# Designing a minibinder for a dinitrogenase iron-molybdenum cofactor biosynthesis protein

The binder covers a surface formed by a strand of the target, the loop that follows it and part of a nearby helix, with neighbouring loops at the rim. The target is a dinitrogenase iron-molybdenum cofactor biosynthesis protein from Eggerthellaceae, possibly a single domain of it. All structures and binding effects here are computed, and experiments would be needed to confirm them.

Target sequence: MRIAVASDDLNVSTNVGRCTSYMCYTVDRGVITQCQNFPNPCLPPVSTAALLHNLGVDLLLSYSLDESVRRVLQEGGVEVVTGVTGTARGAVESYLAHWLLDGEALESEGEAPEELG

Starting binder, 93 residues: DPNFLFHVTIYDDGEPETVILTLEELEELLRELGLDLAELAEEAELYSSWENDNIEYISFKVDKDGYRVYFIFMYDKNTGELFFYIIIRPLNQ

In silico complex, binder last:
């Protein structure tokens, strides 16, 4: 999967919709395998959704986002998580940590279970 | 193509401004900032690229005379349209 962060330099942007770039992280089996930075041309919301989708982005992490923009992104196939702060990489790692913990809680059958949680 | 239009986004102390310019207008805008398009293009280095079944994307970056300039080329494989975006940002905001 690919996770984008609305970013200023290496940090989550606090200037919603006006971030300087999208930092795109390729994730394989819960591990970041690649990072690419895509400068933001400040397109209208429909065009932004298309751009992110064509860049292979499944999920956008952001500090905040207007609900009308969130809906446009979601209709364009890009899910959105808001309330995100800190470094761009740290935000992705925190998101993945939460996802992995939820997944591990569901996989406690058959073999000696690994320690949950 | 001298009739091709450039989508130029300028970051400053306020909200970024996007304008659509001809080549001549772009050269004049850059000159007002103390920049030269030919020098920027010659010095620009590959920054990021991406390709899938629908799009080709390539961007270049150059830092010069207190500015960071990105050149972004996007090709829509379904329509055959080429899009040109330029982003101009002061290095010390």
């Amino acid at each position: 999967m690919r996770i984008a962060v609305a970013s200023d330099d290496l940090n989550v942007s606090t200037n919603v919709g006006r971030c300087t770039s999208y930092m795109c992280y390729t994730v394989d089996r819960g591990v970041i395998t690649q990072c690419q930075n895509f400068p933001n041309p400040c397109l209208p919301p429909v065009s932004t959704a298309a751009l992110l989708h064509n860049l292979g982005v499944d999920l956008l992490l952001s500090y905040s986002l207007d609900e009308s923009v969130r809906r446009v992104l979601q209709e364009g196939g890009v899910e959105v998580v808001t309330g995100v702060t800190g470094t761009a990489r740290g935000a992705v790692e925190s998101y993945l940590a939460h996802w992995l913990l939820d997944g591990e809680a569901l996989e406690s059958e058959g073999e000696a279970p690994e320690e949950l949680g | 193509d001298p009739n091709f239009l450039f989508h130029v986004t300028i970051y400053d102390d306020g909200e970024p401004e996007t304008v659509i310019l001809t080549l001549e207008e772009l050269e004049e805008l850059l000159r007002e900032l103390g920049l030269d398009l030919a020098e920027l293009a010659e010095e620009a280095e590959l920054y990021s690229s991406w390709e899938n079944d629908n799009i080709e994307y390539i961007s270049f970056k150059v830092d010069k005379d207190g500015y960071r300039v990105y050149f972004i080329f996007m090709y829509d494989k379904n329509t055959g349209e080429l899009f040109f975006y330029i982003i101009i940002r002061p290095l010390n905001q």

The starting binder lays its third strand along target residues Gln36 to Pro39. Other binder side chains reach the target's loop at Asn40 to Leu43 and its helix at Leu51 to Leu55. Each design edits the template, meaning the best binder so far.

## Y47F

Y47F is predicted to improve binding, and this design becomes the template. In the binder's third strand, Tyr47 packs against target Asn37 and Pro39 and hydrogen-bonds to Asn37. Phenylalanine gives up that bond but keeps the packing, which suggests that the ring matters more than the hydroxyl. Burying a polar group costs it its bonds to water, and an interface bond does not always repay that.

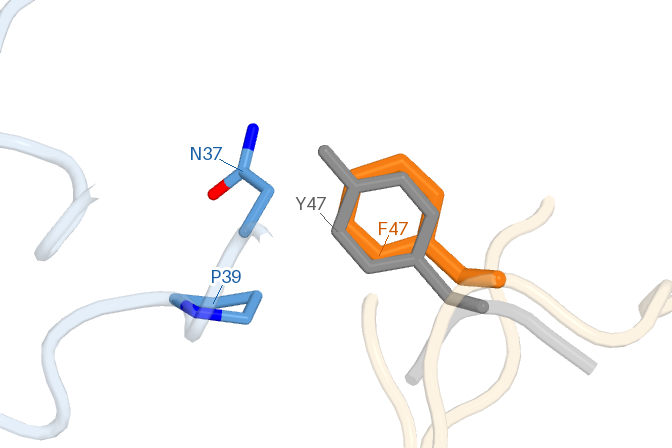
Y47F beside target Asn37 and Pro39, with the old side chain gray, the new one orange and target residues blue. Dashes in these pictures mark polar contacts in a single prediction; only those that persist from model to model count as bonds in the text.

## W50Y

W50Y is predicted to impair binding, so the template stands. Further along the same strand, Trp50 lies against target Arg2, Gln36, Phe38 and Leu55. Tyrosine keeps most of this, including a hydrogen bond to the Leu55 backbone, but no longer packs on Gln36. The contacts only partly explain the result; a hydroxyl may sit poorly in this largely hydrophobic patch.

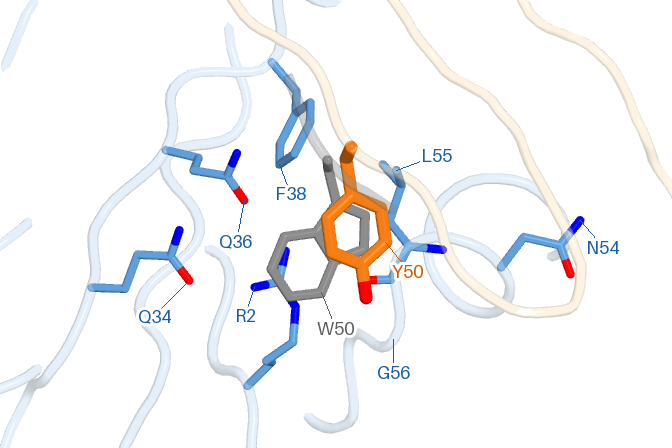
W50Y among target Arg2, Gln36, Phe38 and Leu55.

## T9R and D12F

Together, T9R and D12F are predicted to impair binding severely, and both are discarded. Thr9, in the binder's first strand, packs on target Pro41 and Cys42 and hydrogen-bonds to the Pro41 backbone. Loop residue Asp12 makes a backbone hydrogen bond to target Arg18. After the edits, the binder has no reliable placement on the target. Arginine may crowd the site, or phenylalanine may disturb the loop, but the effects cannot be separated.

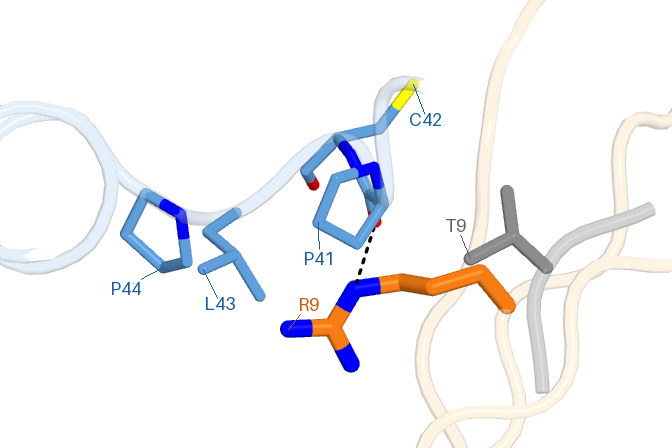
T9R near target Pro41, Cys42, Leu43 and Pro44.

## M74V

Predicted binding is essentially unchanged by M74V, which is not kept. Met74 reaches from the binder's fifth strand to target Leu51, whereas the shorter valine makes no lasting contact. That hydrophobic contact alone seems to contribute little.

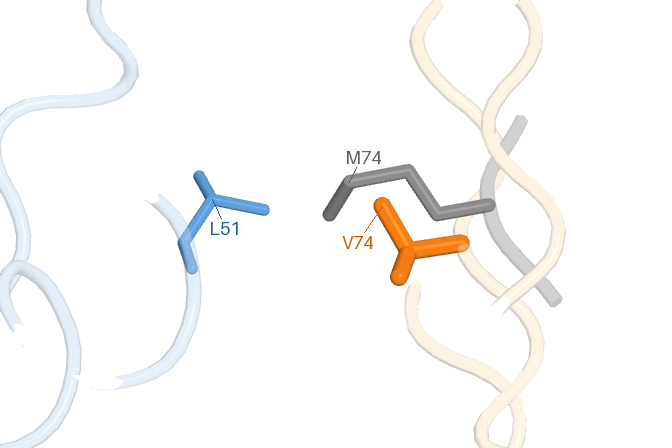
M74V opposite target Leu51.

## N54R

N54R is predicted to improve binding and joins the template. The binder's Asn54, in a loop, rests against the target's own Asn54. Arginine, longer and rich in hydrogen-bond donors, bonds to that residue instead. Binder Met74 also gains packing on target Phe38 and Leu55, while binder Trp50 loses some contacts, so the benefit may reflect a broader resettling.

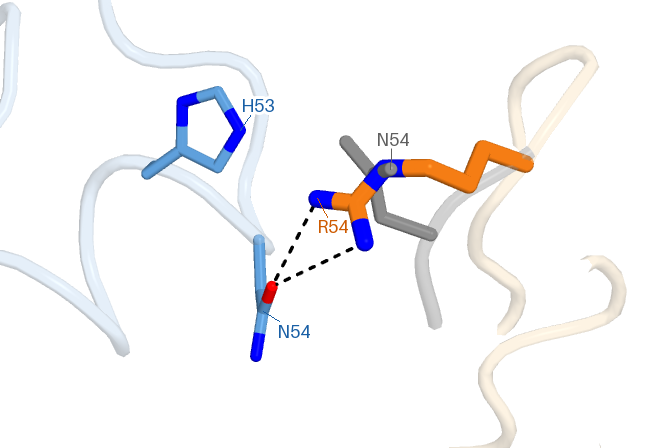
Binder edit N54R beside target His53 and Asn54.

## F47Y and W50Y

A large impairment of binding is predicted for F47Y with W50Y, and neither is retained. Tyr47 regains its hydrogen bond to target Asn37. Tyr50 trades packing on target Gln36 for Phe38 and bonds to the Leu55 backbone, while binder Arg54 loses its bond to target Asn54. Each tyrosine has already fared worse in a single-edit comparison, and restoring their hydrogen bonds does not rescue the pair.

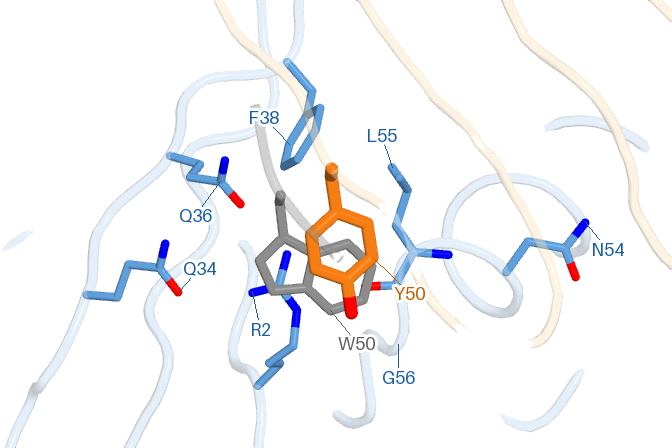
W50Y, made alongside F47Y, with target Arg2, Gln36, Phe38 and Leu55.

## S48T and M74Y

Combining S48T and M74Y is predicted to improve binding, giving a new template. In the third strand, Thr48 preserves serine's hydrogen bond to the target Asn37 backbone and adds packing on Gln36, Asn37 and Phe38. Its branched side chain is also well suited to strands. Tyr74 keeps methionine's contact with target Leu51, gives up Phe38 and Leu55, and hydrogen-bonds to target Asn54. Either edit, or both, could account for the gain.

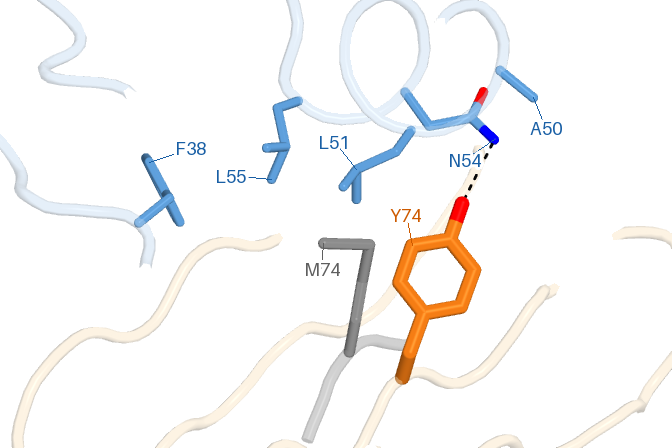
M74Y, made alongside S48T, near target Phe38, Leu51, Asn54 and Leu55.

## Y85F

Y85F leaves predicted binding about the same, so the template keeps tyrosine. From the binder's sixth strand, either ring packs on target Pro41 and Leu43. The hydroxyl appears dispensable here.

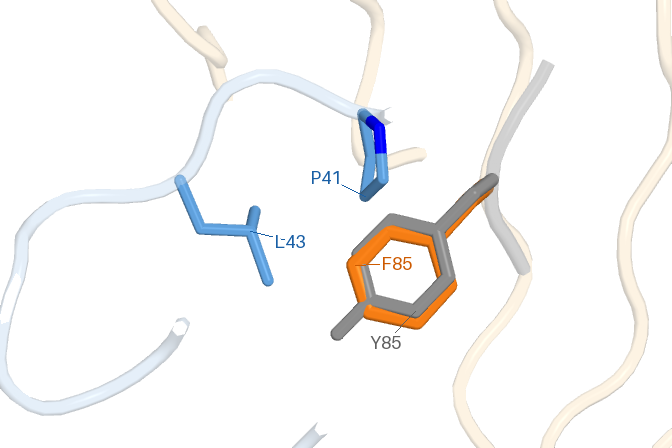
Y85F against target Pro41 and Leu43.

## D1S and W50F

Binding is predicted to improve with D1S and W50F, and both are carried forward. Neither aspartate nor serine at the binder's N-terminus makes steady contact with the target. Phe50 retains tryptophan's packing on target Arg2, Phe38 and Leu55, though it cannot make the hydrogen bond to the target Asn54 backbone. Binder Ile55 gains contact with target Leu55. A compact, nonpolar ring plausibly suits this patch, but D1S also removes a charge, so the credit remains unassigned.

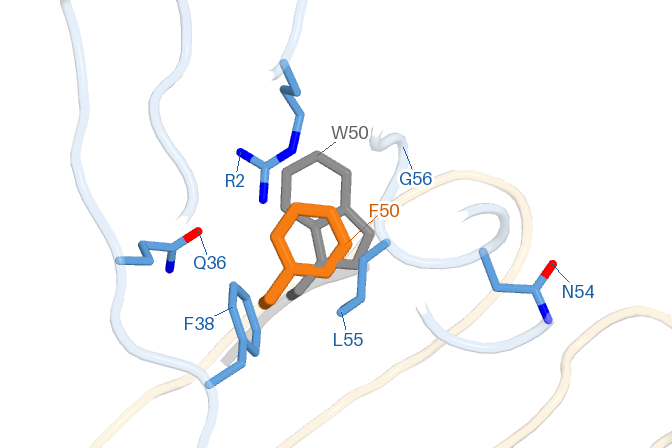
W50F, made alongside D1S, among target Arg2, Phe38 and Leu55.

## I87V

I87V is predicted to impair binding and is set aside. Ile87, in the binder's sixth strand, packs along target Pro39, Asn40 and Pro41. Valine, one carbon shorter, loses Pro39 and only grazes the others, probably leaving a close-fitting site underfilled.

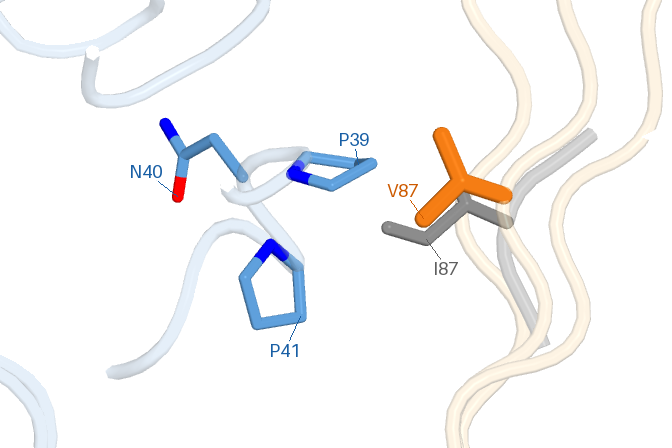
I87V facing target Pro39, Asn40 and Pro41.

## Y11W and A41L

With Y11W and A41L, predicted binding hardly moves, and the template stays. Tyr11, in a binder loop, hydrogen-bonds to the backbone of target Cys19 and Asn40 and packs on Thr20 and Cys42. Tryptophan loses those bonds and lies against Arg18 and Cys42, where its broad ring may compensate. Position 41, in the binder's second helix, has no steady target contact as alanine or leucine.

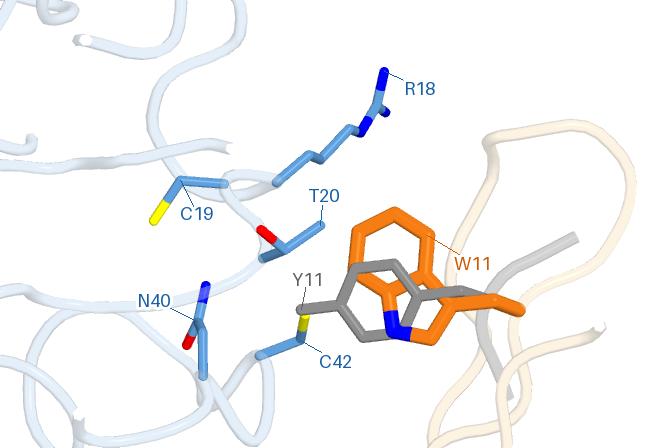
Y11W, made alongside A41L, near target Arg18, Cys19, Thr20, Asn40 and Cys42.

## I87W

The prediction for I87W is sharply impaired binding, so isoleucine remains. Tryptophan still packs on target Pro39 and Asn40, but leaves Pro41 and extends to Cys19 and Thr20. Binder Tyr11 loses its hydrogen bonds to the target backbone, suggesting that the bulky ring intrudes on its space. Taken with valine, this points to a narrow size preference at position 87.

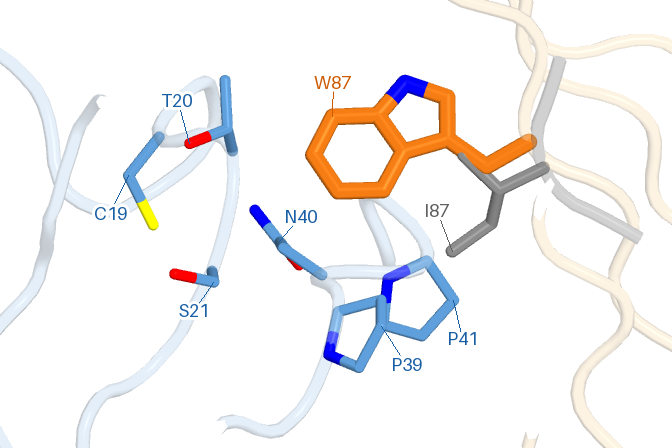
I87W among target Cys19, Thr20, Pro39, Asn40 and Pro41.

## H7I and I55V

H7I with I55V makes no clear difference to predicted binding, and neither is adopted. In the first strand, His7 has no steady target contact, and isoleucine only brushes target Leu43. In the fourth strand, Val55 keeps isoleucine's packing on target Asn54 but loses Leu55. These small changes may be unimportant or may cancel.

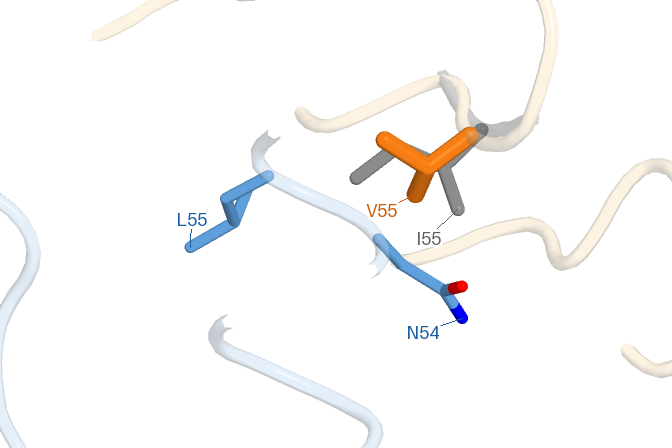
Binder edit I55V, made alongside H7I, beside target Asn54 and Leu55.

## Y70F

Binding is predicted to hold steady with Y70F, leaving the template as it is. Both rings pack on target Pro39 from the binder's fifth strand. As at position 85, the ring seems sufficient.

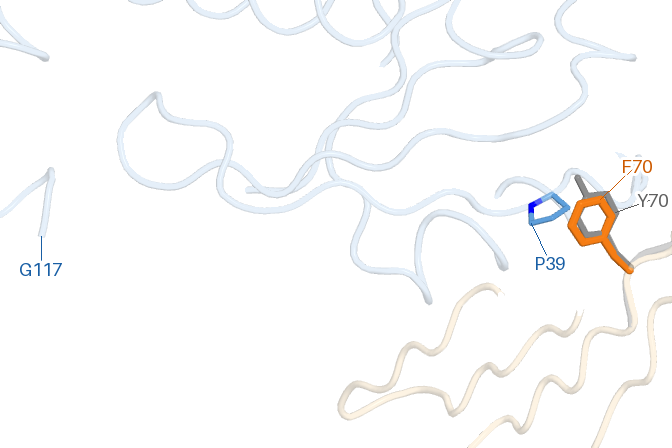
Y70F near target Pro39 and Gly117.

## Y11F and F47T

The pair Y11F and F47T is predicted to impair binding and is dropped. Without a hydroxyl, Phe11 loses the bonds to target Cys19 and Asn40 and packs on Arg18 and Cys42. Thr47 scarcely reaches target Pro39, where phenylalanine covers Asn37, Pro39 and Gly117. Since the Y11W design loses the same bonds without a clear penalty, the missing ring at 47 is a plausible cause, although neither edit is isolated.

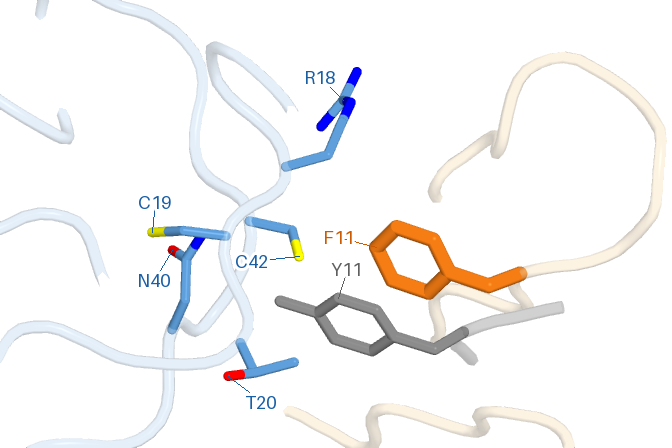
Y11F, made alongside F47T, near target Arg18, Cys19, Thr20, Asn40 and Cys42.

## F50I

F50I is predicted to impair binding, so phenylalanine stays. Isoleucine keeps contact with target Phe38 but loses Arg2 and Leu55. Hydrophobicity alone seems insufficient: a flat ring probably spans this patch better than a branched side chain.

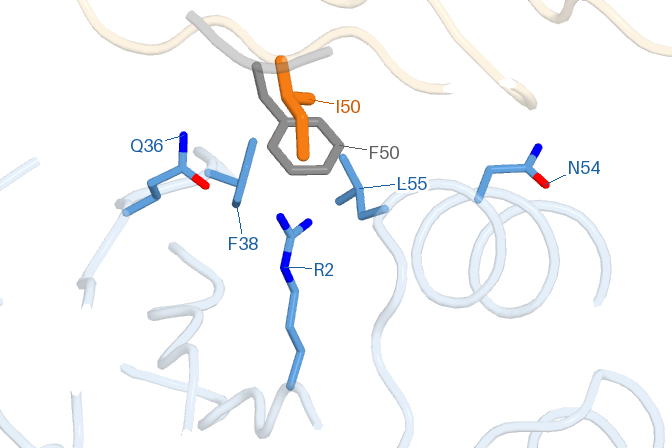
F50I among target Arg2, Phe38 and Leu55.

## The resulting binder

The best design overall carries D1S, Y47F, S48T, W50F, N54R and M74Y. It is predicted to bind far better than the starting binder, and its interface is modelled with confidence.

Final sequence: SPNFLFHVTIYDDGEPETVILTLEELEELLRELGLDLAELAEEAELFTSFENDRIEYISFKVDKDGYRVYFIFYYDKNTGELFFYIIIRPLNQ

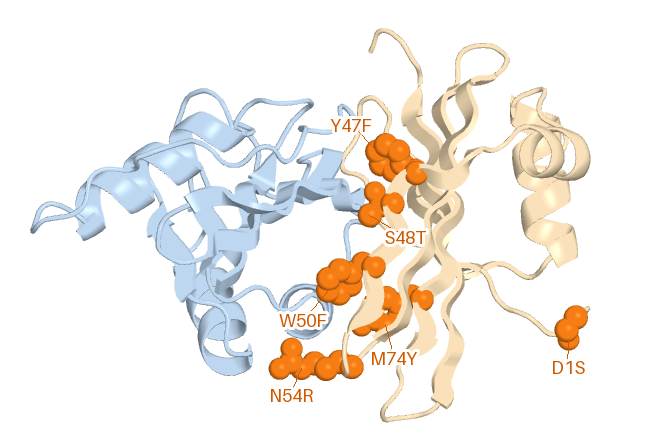
The final complex, with the target pale blue, the binder pale orange and side chains that differ from the start as orange spheres.

## What this target wants from a binder

Along the target's strand, the predictions favor nonpolar rings: binder Phe47 over target Asn37 and Pro39, and Phe50 across Arg2, Phe38 and Leu55. Between them, Thr48 offers packing and a hydrogen bond to the target backbone. At the target's helix, they favor Arg54 near target His53 and Asn54, and Tyr74, introduced together with Thr48, against Leu51 and Asn54.

At the target's Pro39 to Pro41 stretch, binder position 87 does best with the medium-sized isoleucine. Binder Thr9 and Tyr11 hydrogen-bond to the target backbone nearby, though the design with Trp11 is tolerated. Binder positions 70 and 85 accept tyrosine or phenylalanine.

The predictions disfavor tyrosine at 47 or 50, isoleucine at 50, valine or tryptophan at 87, and the pairs T9R with D12F and Y11F with F47T. Overall, they reward side chains that match the size and shape of their site more consistently than those that add a hydrogen bond.